Side-chain recognition between a helical minibinder and a CheY-like protein

The target is a CheY-like chemotaxis protein from Alphaproteobacteria: MLIIEDEPRIALMIQDALEEVGATSFSFALTENEAVQMAEVQRPAVISADVQLLEGTGPAAVERIYAALGRIPAMFVTGNPDMCEPSYGCEILEKPVTLHQIQAAFERIAPAEVLQAIFKAASGPA

The starting binder has 65 residues: NLTIKEARYNIRKILNLARKHTPTYARLYNDASKSDKERERLLEDFIEKMEEAFEMMEEVLRRVN

Predicted structure:
């Protein structure tokens, strides 16, 4: 999962919420360019993005990622929802957010194979 | 409340995230196209982000058994 967020408290809250529902493997980007570079190195299954970044914007990062890699499920966690134009498979969460809101949005947008991998890990091979 | 092991894990996550800020801010601060005002604002923002990370670690320690 790629977290595009320059606020440490929000970035960690997103990681904590998703670890609680069994997600693993987190990457962090603070700028639009970093987000695109990291996605090209390893395609993320799900993206969480803020709208405004230290440099650039989350929506622009996601658009560039889509152009390079195709559509990837995304949610926006932001204080500036008016600056966001969601595409299919995107959710918008306005700050302040709760852990439950993040988890629910993830469950709505995550690919079925990601959710199935999480469920299999929780159930064990027995 | 947190066990000692949970507190250690949470503090390591905070530190790992905070460490990712340094190279990004250093690159942006040293960008030749930046004005002195932009550099000052970047430094103040970096300080605020590191202070936030420190506060998060203090919160973890207050929750330990």
């Amino acid at each position: 999962m790629l977290i595009i967020e320059d606020e440490p408290r929000i970035a960690l809250m997103i990681q904590d919420a998703l670890e609680e529902v069994g997600a693993t493997s987190f990457s962090f980007a603070l700028t639009e360019n970093e987000a695109v570079q990291m996605a090209e190195v390893q395609r993320p299954a799900v993206i969480s993005a803020d709208v405004q970044l230290l440099e650039g914007t989350g929506p622009a990062a996601v658009e560039r990622i889509y152009a390079a890699l195709g559509r990837i499920p995304a949610m926006f966690v932001t204080g500036n929802p008016d600056m966001c134009e969601p595409s299919y498979g995107c959710e918008i969460l306005e700050k302040p957010v709760t852990l439950h809101q993040i988890q629910a949005a993830f469950e709505r947008i995550a690919p079925a194979e990601v959710l199935q991998a999480i469920f299999k890990a929780a159930s064990g091979p027995a | 409340n947190l066990t000692i092991k949970e507190a250690r894990y949470n503090i390591r996550k905070i530190l790992n995230l905070a460490r990712k800020h340094t190279p990004t801010y250093a690159r942006l601060y040293n960008d030749a196209s930046k004005s002195d005002k932009e550099r000052e604002r970047l430094l103040e923002d970096f300080i605020e982000k590191m202070e936030e990370a420190f506060e998060m670690m203090e919160e973890v320690l207050r929750r330990v058994n």

On the target, a helix presents nonpolar P8, A11 and L12 among charged R9, D16 and E19. Nearby lie the strand residue F28, the loop residues D6, E7, L30, L54 and E55, and E34 of another helix. The binder meets this surface with two helices and their connecting loop.

None of these binders has been made or assayed, and all structures and binding effects are predictions. Each variant carries mutations in the binder and is compared with the reference, the best design so far, which stays in place unless a variant improves on it.

The first variant combines K to N at position 13 and H to L at 21 in the first helix, K to N at 34 in the loop, and D to W at 45 in the second helix. The complex is predicted to form less readily. No reliable pose emerges, but neutral asparagines cannot replace the salt bridges from binder K13 to target D16 and E19 or from binder K34 to target E55. Leucine also lacks the group with which H21 hydrogen-bonds to the target's D6 backbone.

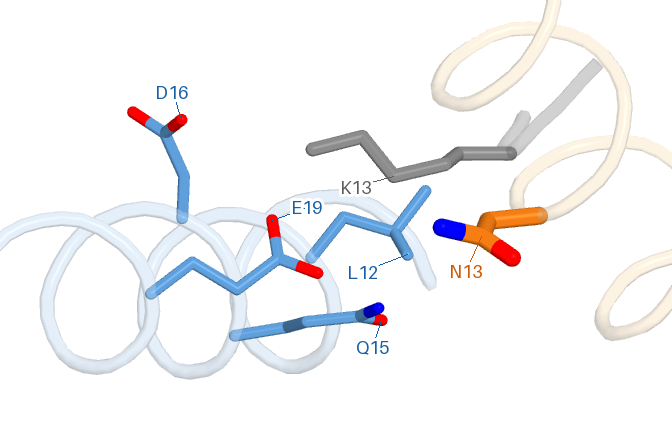
K to N at position 13 near target L12, Q15, D16 and E19, with the old side chain gray, the new one orange and target residues blue. Dashes in these pictures mark polar contacts in a single prediction; the text goes by what most predictions agree on, which may be fewer bonds.

Changing K to Y at position 13 and T to H at 24, both in the first helix, produces much looser predicted binding than the reference. The placement is uncertain. Tyrosine removes the charge facing target D16 and E19, while histidine may be too large where threonine fits against target L30 and E34.

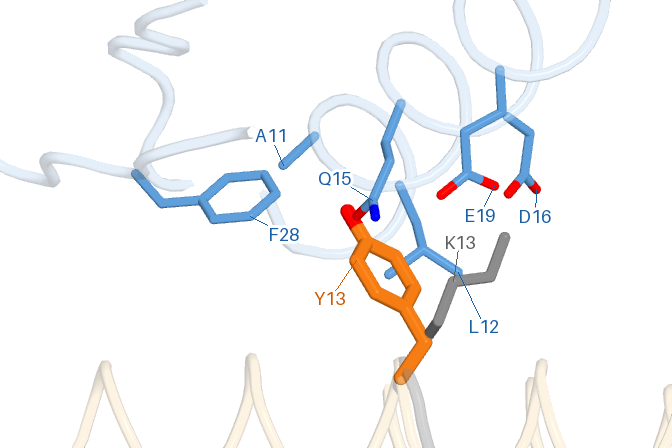
K to Y at position 13, overlaid on the reference pose, near target L12, D16 and E19.

With H to F at position 21 and T to S at 24, computed affinity is maintained. Phenylalanine gives up the backbone hydrogen bond but lies against target D6, P8 and L30, so a ring may be sufficient here. Serine keeps a hydroxyl bonded to target E34 and still touches L30.

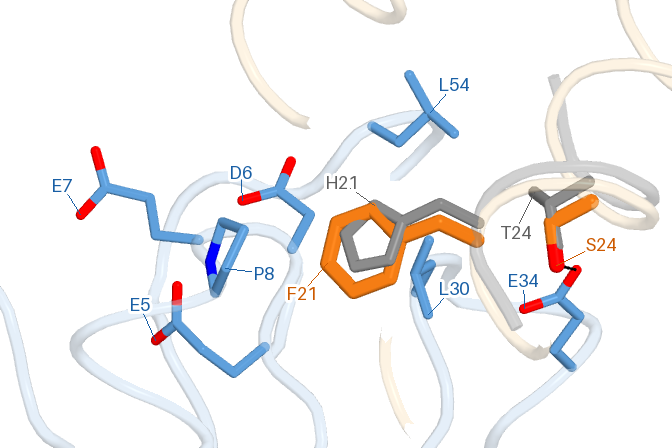
H to F at position 21 and T to S at 24, with target D6, P8, L30 and E34.

Upon mutation of N to E at position 10, in the first helix, the modelled complex forms about as readily. Asparagine has no stable partner, and glutamate sits close to target D16. The like charges carry no evident cost, perhaps because water screens them.

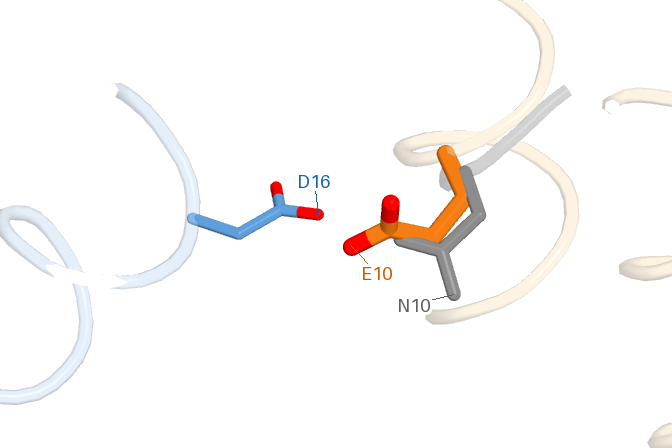
N to E at position 10 beside target D16.

A variant with L to A at position 17, K to R at 20, L to H at 28 and E to R at 59 is predicted to bind far more loosely. It has no dependable pose. Alanine removes most of a first-helix leucine that spans target P8, A11, L12 and F28, and arginine in the second helix replaces a salt-bridge partner of target R9 with a like charge. The other mutations alter contacts with target F28 and L54, so the causes cannot be separated.

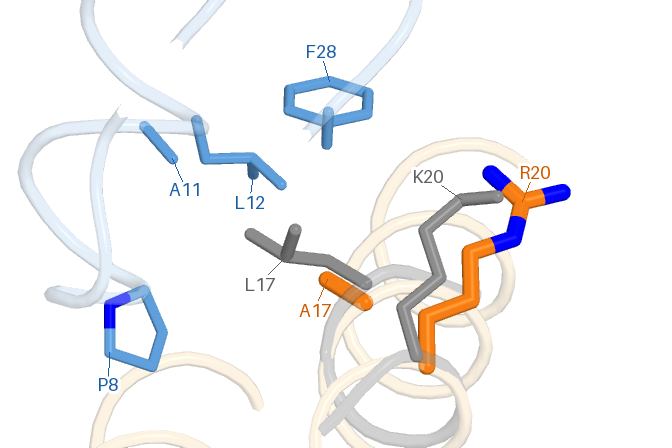
L to A at position 17 and K to R at 20, overlaid on the reference pose, with target P8, A11, L12 and F28.

For D to F at position 45, expected affinity is essentially unchanged. Both side chains only graze target L54, suggesting that the ring finds little to bury. Binder K20 and K49 lose contact with target F28 and E7, respectively, without apparent penalty.

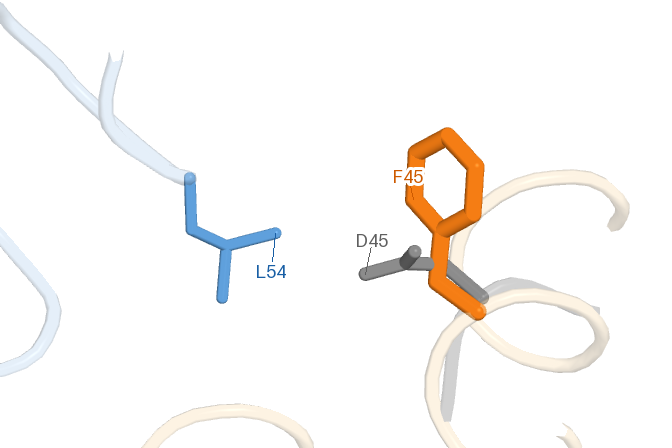
D to F at position 45 near target L54.

When E changes to T at position 52, in the second helix, the complex is predicted to form more readily. Glutamate makes a salt bridge with target R9 and a hydrogen bond to its backbone, whereas threonine only brushes it. These contacts do not explain the gain, although binder E55 and E59 remain to pair with R9 and may make another acid dispensable. This variant becomes the reference.

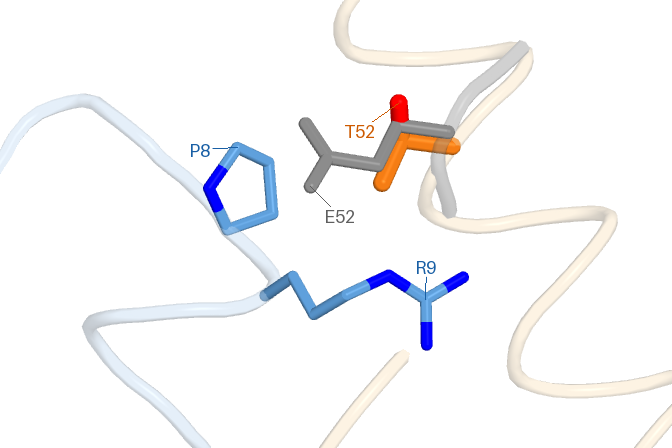
E to T at position 52 beside target P8 and R9.

Against this new reference, T to M at position 24 with K to Y at 49 gives much looser computed binding. The binder cannot be placed with confidence. Methionine has no hydroxyl for target E34, and tyrosine cannot reproduce the salt bridge to target E7 that K49 now makes from the second helix. Either loss could contribute.

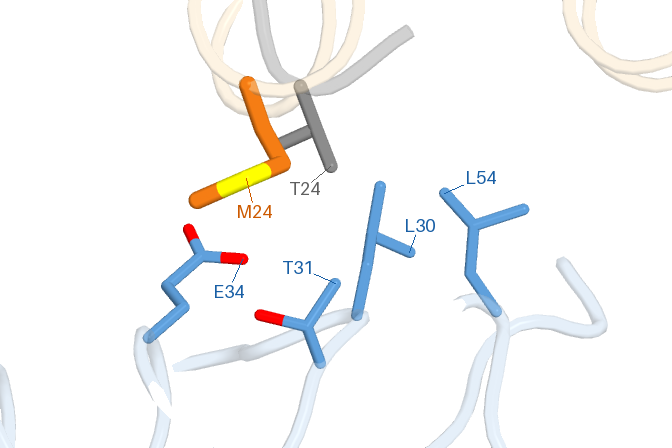
T to M at position 24 among target L30, T31, E34 and L54.

The next variant carries I to F at position 14, Y to I at 25, K to G at 49 and E to A at 59. Predicted affinity falls sharply. No convincing pose is available, but the first two mutations reshape first-helix contacts with target L12 and L54. The others remove charges paired with target E7 and R9, and glycine may also destabilize the helix.

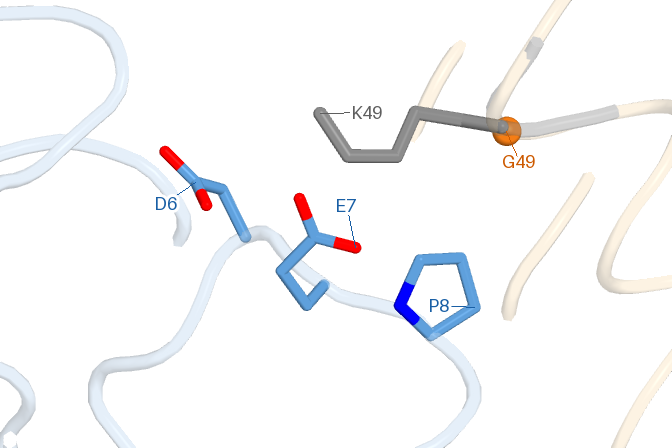
K to G at position 49, overlaid on the reference pose, near target D6, E7 and P8.

Upon changing K to L at position 13 and I to M at 14, the modelled complex forms far less readily. Methionine still meets target L12, but leucine only skims L12 and Q15, and the salt bridges to D16 and E19 vanish. Binder T24 also loses target L30 and E34. New polar contacts from binder Y9 and K20 evidently do not compensate, and the missing charge is a plausible cause.

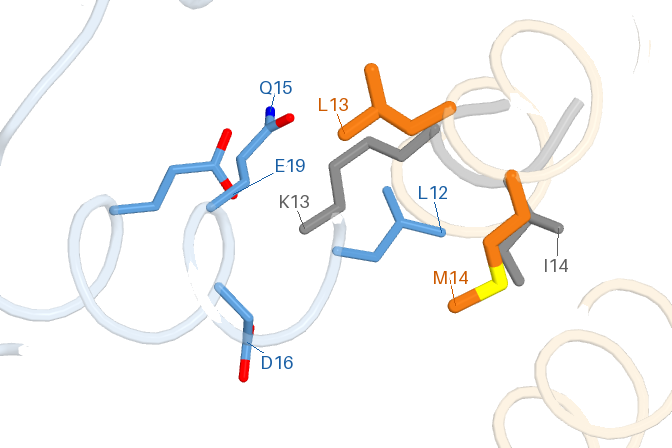
K to L at position 13 and I to M at 14, with target L12, Q15, D16 and E19.

Together, Y to F at position 25 and K to R at 34 give predicted binding comparable to the reference. Phenylalanine loses the tyrosine's contact with target L54, while arginine bridges to target E55, which lysine scarcely reaches in this reference. These effects may offset each other, or both may be minor.

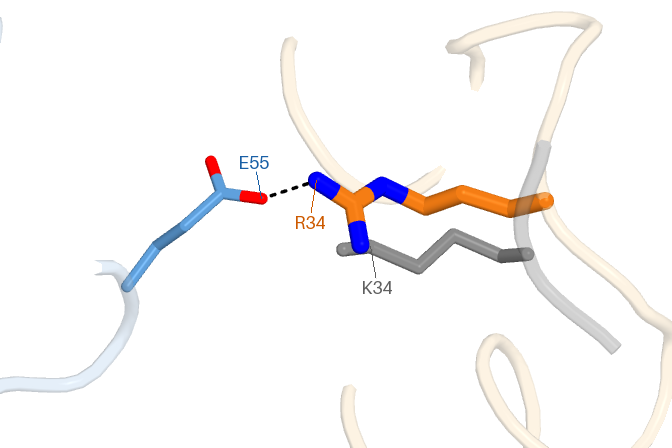
K to R at position 34 beside target E55.

With H to F at position 21 and A to P at 32, expected affinity holds steady. The phenyl ring again trades a backbone hydrogen bond for contact with target D6, P8 and L30. Loop position 32 has no lasting target contact as either residue.

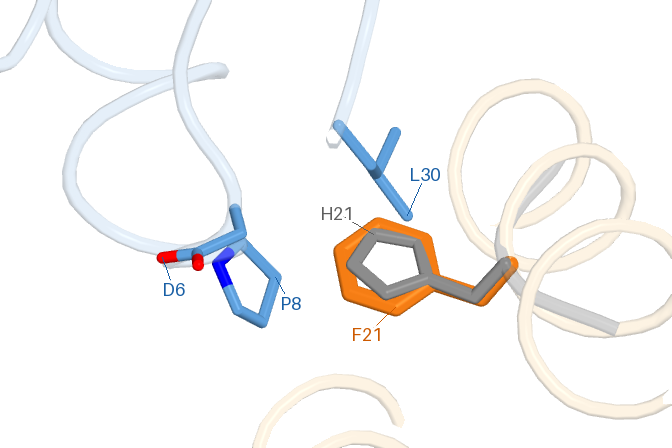
H to F at position 21 with target D6, P8 and L30.

After mutation of K to N at position 49, the complex is predicted to form less readily. Asparagine hydrogen-bonds to the target's D6 backbone and still meets P8, but loses the salt bridge to E7. Binder T52 gains contact with target P8 as M56 loses it. This single mutation suggests that lysine's reach and charge suit the acidic loop better.

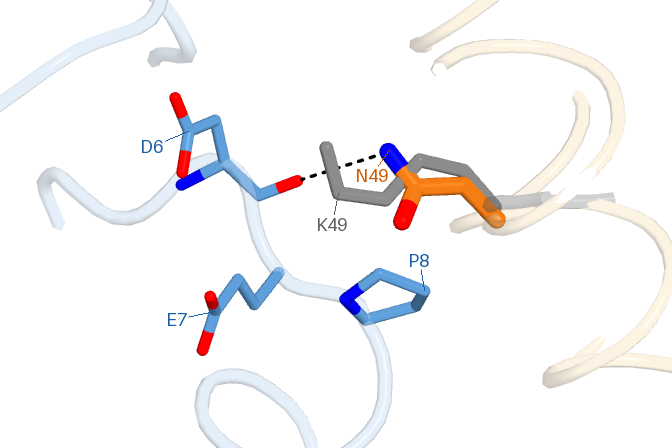
K to N at position 49 beside target D6, E7 and P8.

Combining N to E at position 10, K to V at 20, T to S at 24 and A to I at 53 produces tighter predicted binding than the reference. Valine touches target L30 as well as F28, and isoleucine reaches from the second helix to target P8, where alanine made no steady contact. Binder K13 also settles against target L12 and Q15. Since E10 and S24 appeared earlier in neutral variants, added nonpolar contact is the likelier explanation, though neither V20 nor I53 is tested alone. All four mutations pass into the new reference.

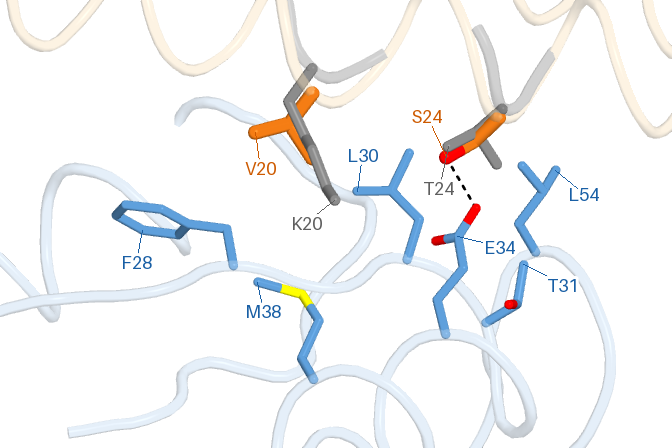
T to S at position 24 and K to V at 20, with target F28, L30 and E34.

The following variant has E to L at position 10, I to D at 14, L to I at 17 and E to G at 59. Computed affinity drops steeply. Leucine finds no partner, while isoleucine keeps position 17 against target P8, L12 and F28. Aspartate, however, puts a charge beside nonpolar target L12 and hardly contacts it. Both binder salt bridges to target R9, from E59 and E55, also disappear. These losses probably act together.

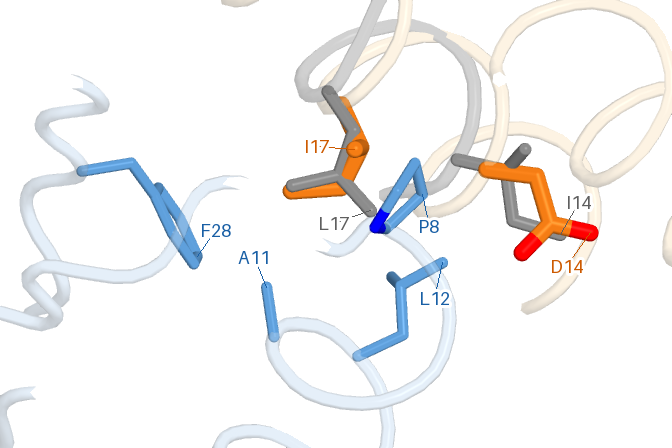
L to I at position 17 and I to D at 14, with target P8, A11, L12 and F28.

Upon mutation of L to P at position 28, late in the first helix, the modelled complex forms less readily. Proline retains target E55 but loses L54, and binder Y25 loses target L30. Its shorter reach and tendency to distort helices could both contribute.

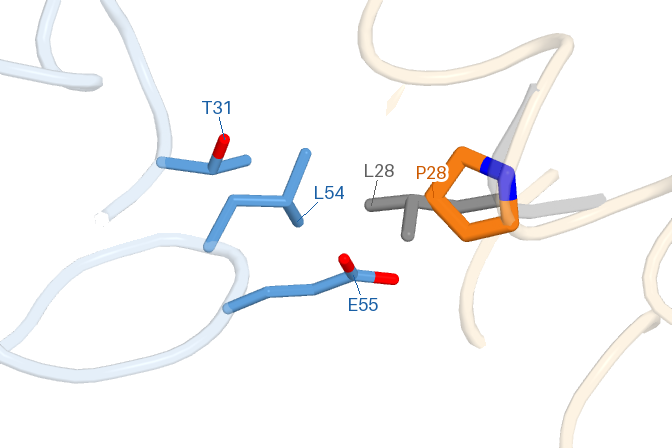
L to P at position 28 near target T31, L54 and E55.

Relative to the reference, L to A at position 17 with Y to S at 25 gives much looser predicted binding. Alanine keeps target L12 but no longer reaches P8 or F28, and serine abandons the tyrosine's contacts with L30 and L54. Shrinking both side chains probably leaves the nonpolar surface poorly covered.

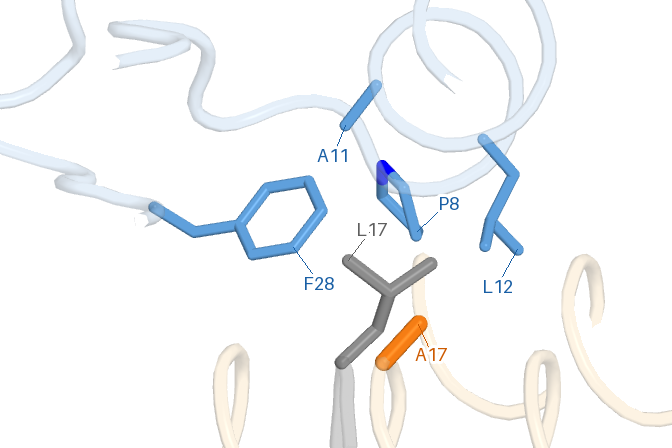
L to A at position 17 with target P8, A11, L12 and F28.

With N to S at position 1 and E to R at 10, expected affinity improves. Position 1 makes no stable target contact before or after. Arginine turns the like-charge pairing with target D16 into a salt bridge and also lies against L12, making it the probable source of the gain. Both mutations are kept.

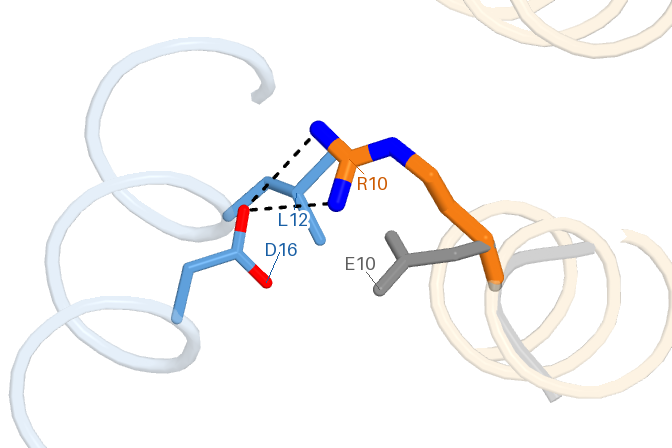
E to R at position 10 with target L12 and D16.

This last variant is the best overall, with a confidently modelled interface and far stronger predicted binding than the start. It carries S1, R10, V20, S24, T52 and I53: SLTIKEARYRIRKILNLARVHTPSYARLYNDASKSDKERERLLEDFIEKMETIFEMMEEVLRRVN

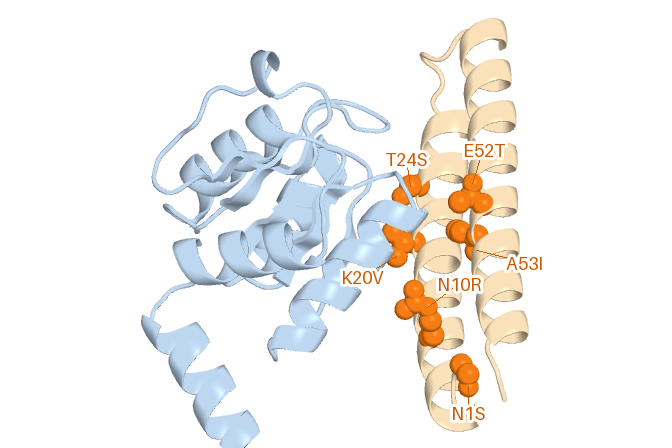
The final complex, with the target pale blue, the binder pale orange and side chains that differ from the start as orange spheres.

The predictions favor a binder that covers the target's nonpolar surface and complements the charges around it. Binder I14, L17, V20, I53 and M56 together cover target P8, L12, F28 and L30, while Y25 and L28 meet L54. Position 21 accepts histidine or phenylalanine, and position 24 suits a small hydroxyl residue facing target E34. Binder R10 and K13 supply positive charge to the target's D16 and E19 patch, and binder E55 and E59 pair with target R9. Threonine is preferred to glutamate at 52, and lysine to asparagine at 49.

The changes to avoid are proline at 28 and, on the less certain evidence of combined mutations, loss of charge at 13 or 59, an acid at 14, bulk at 24, and small side chains at 17 and 25.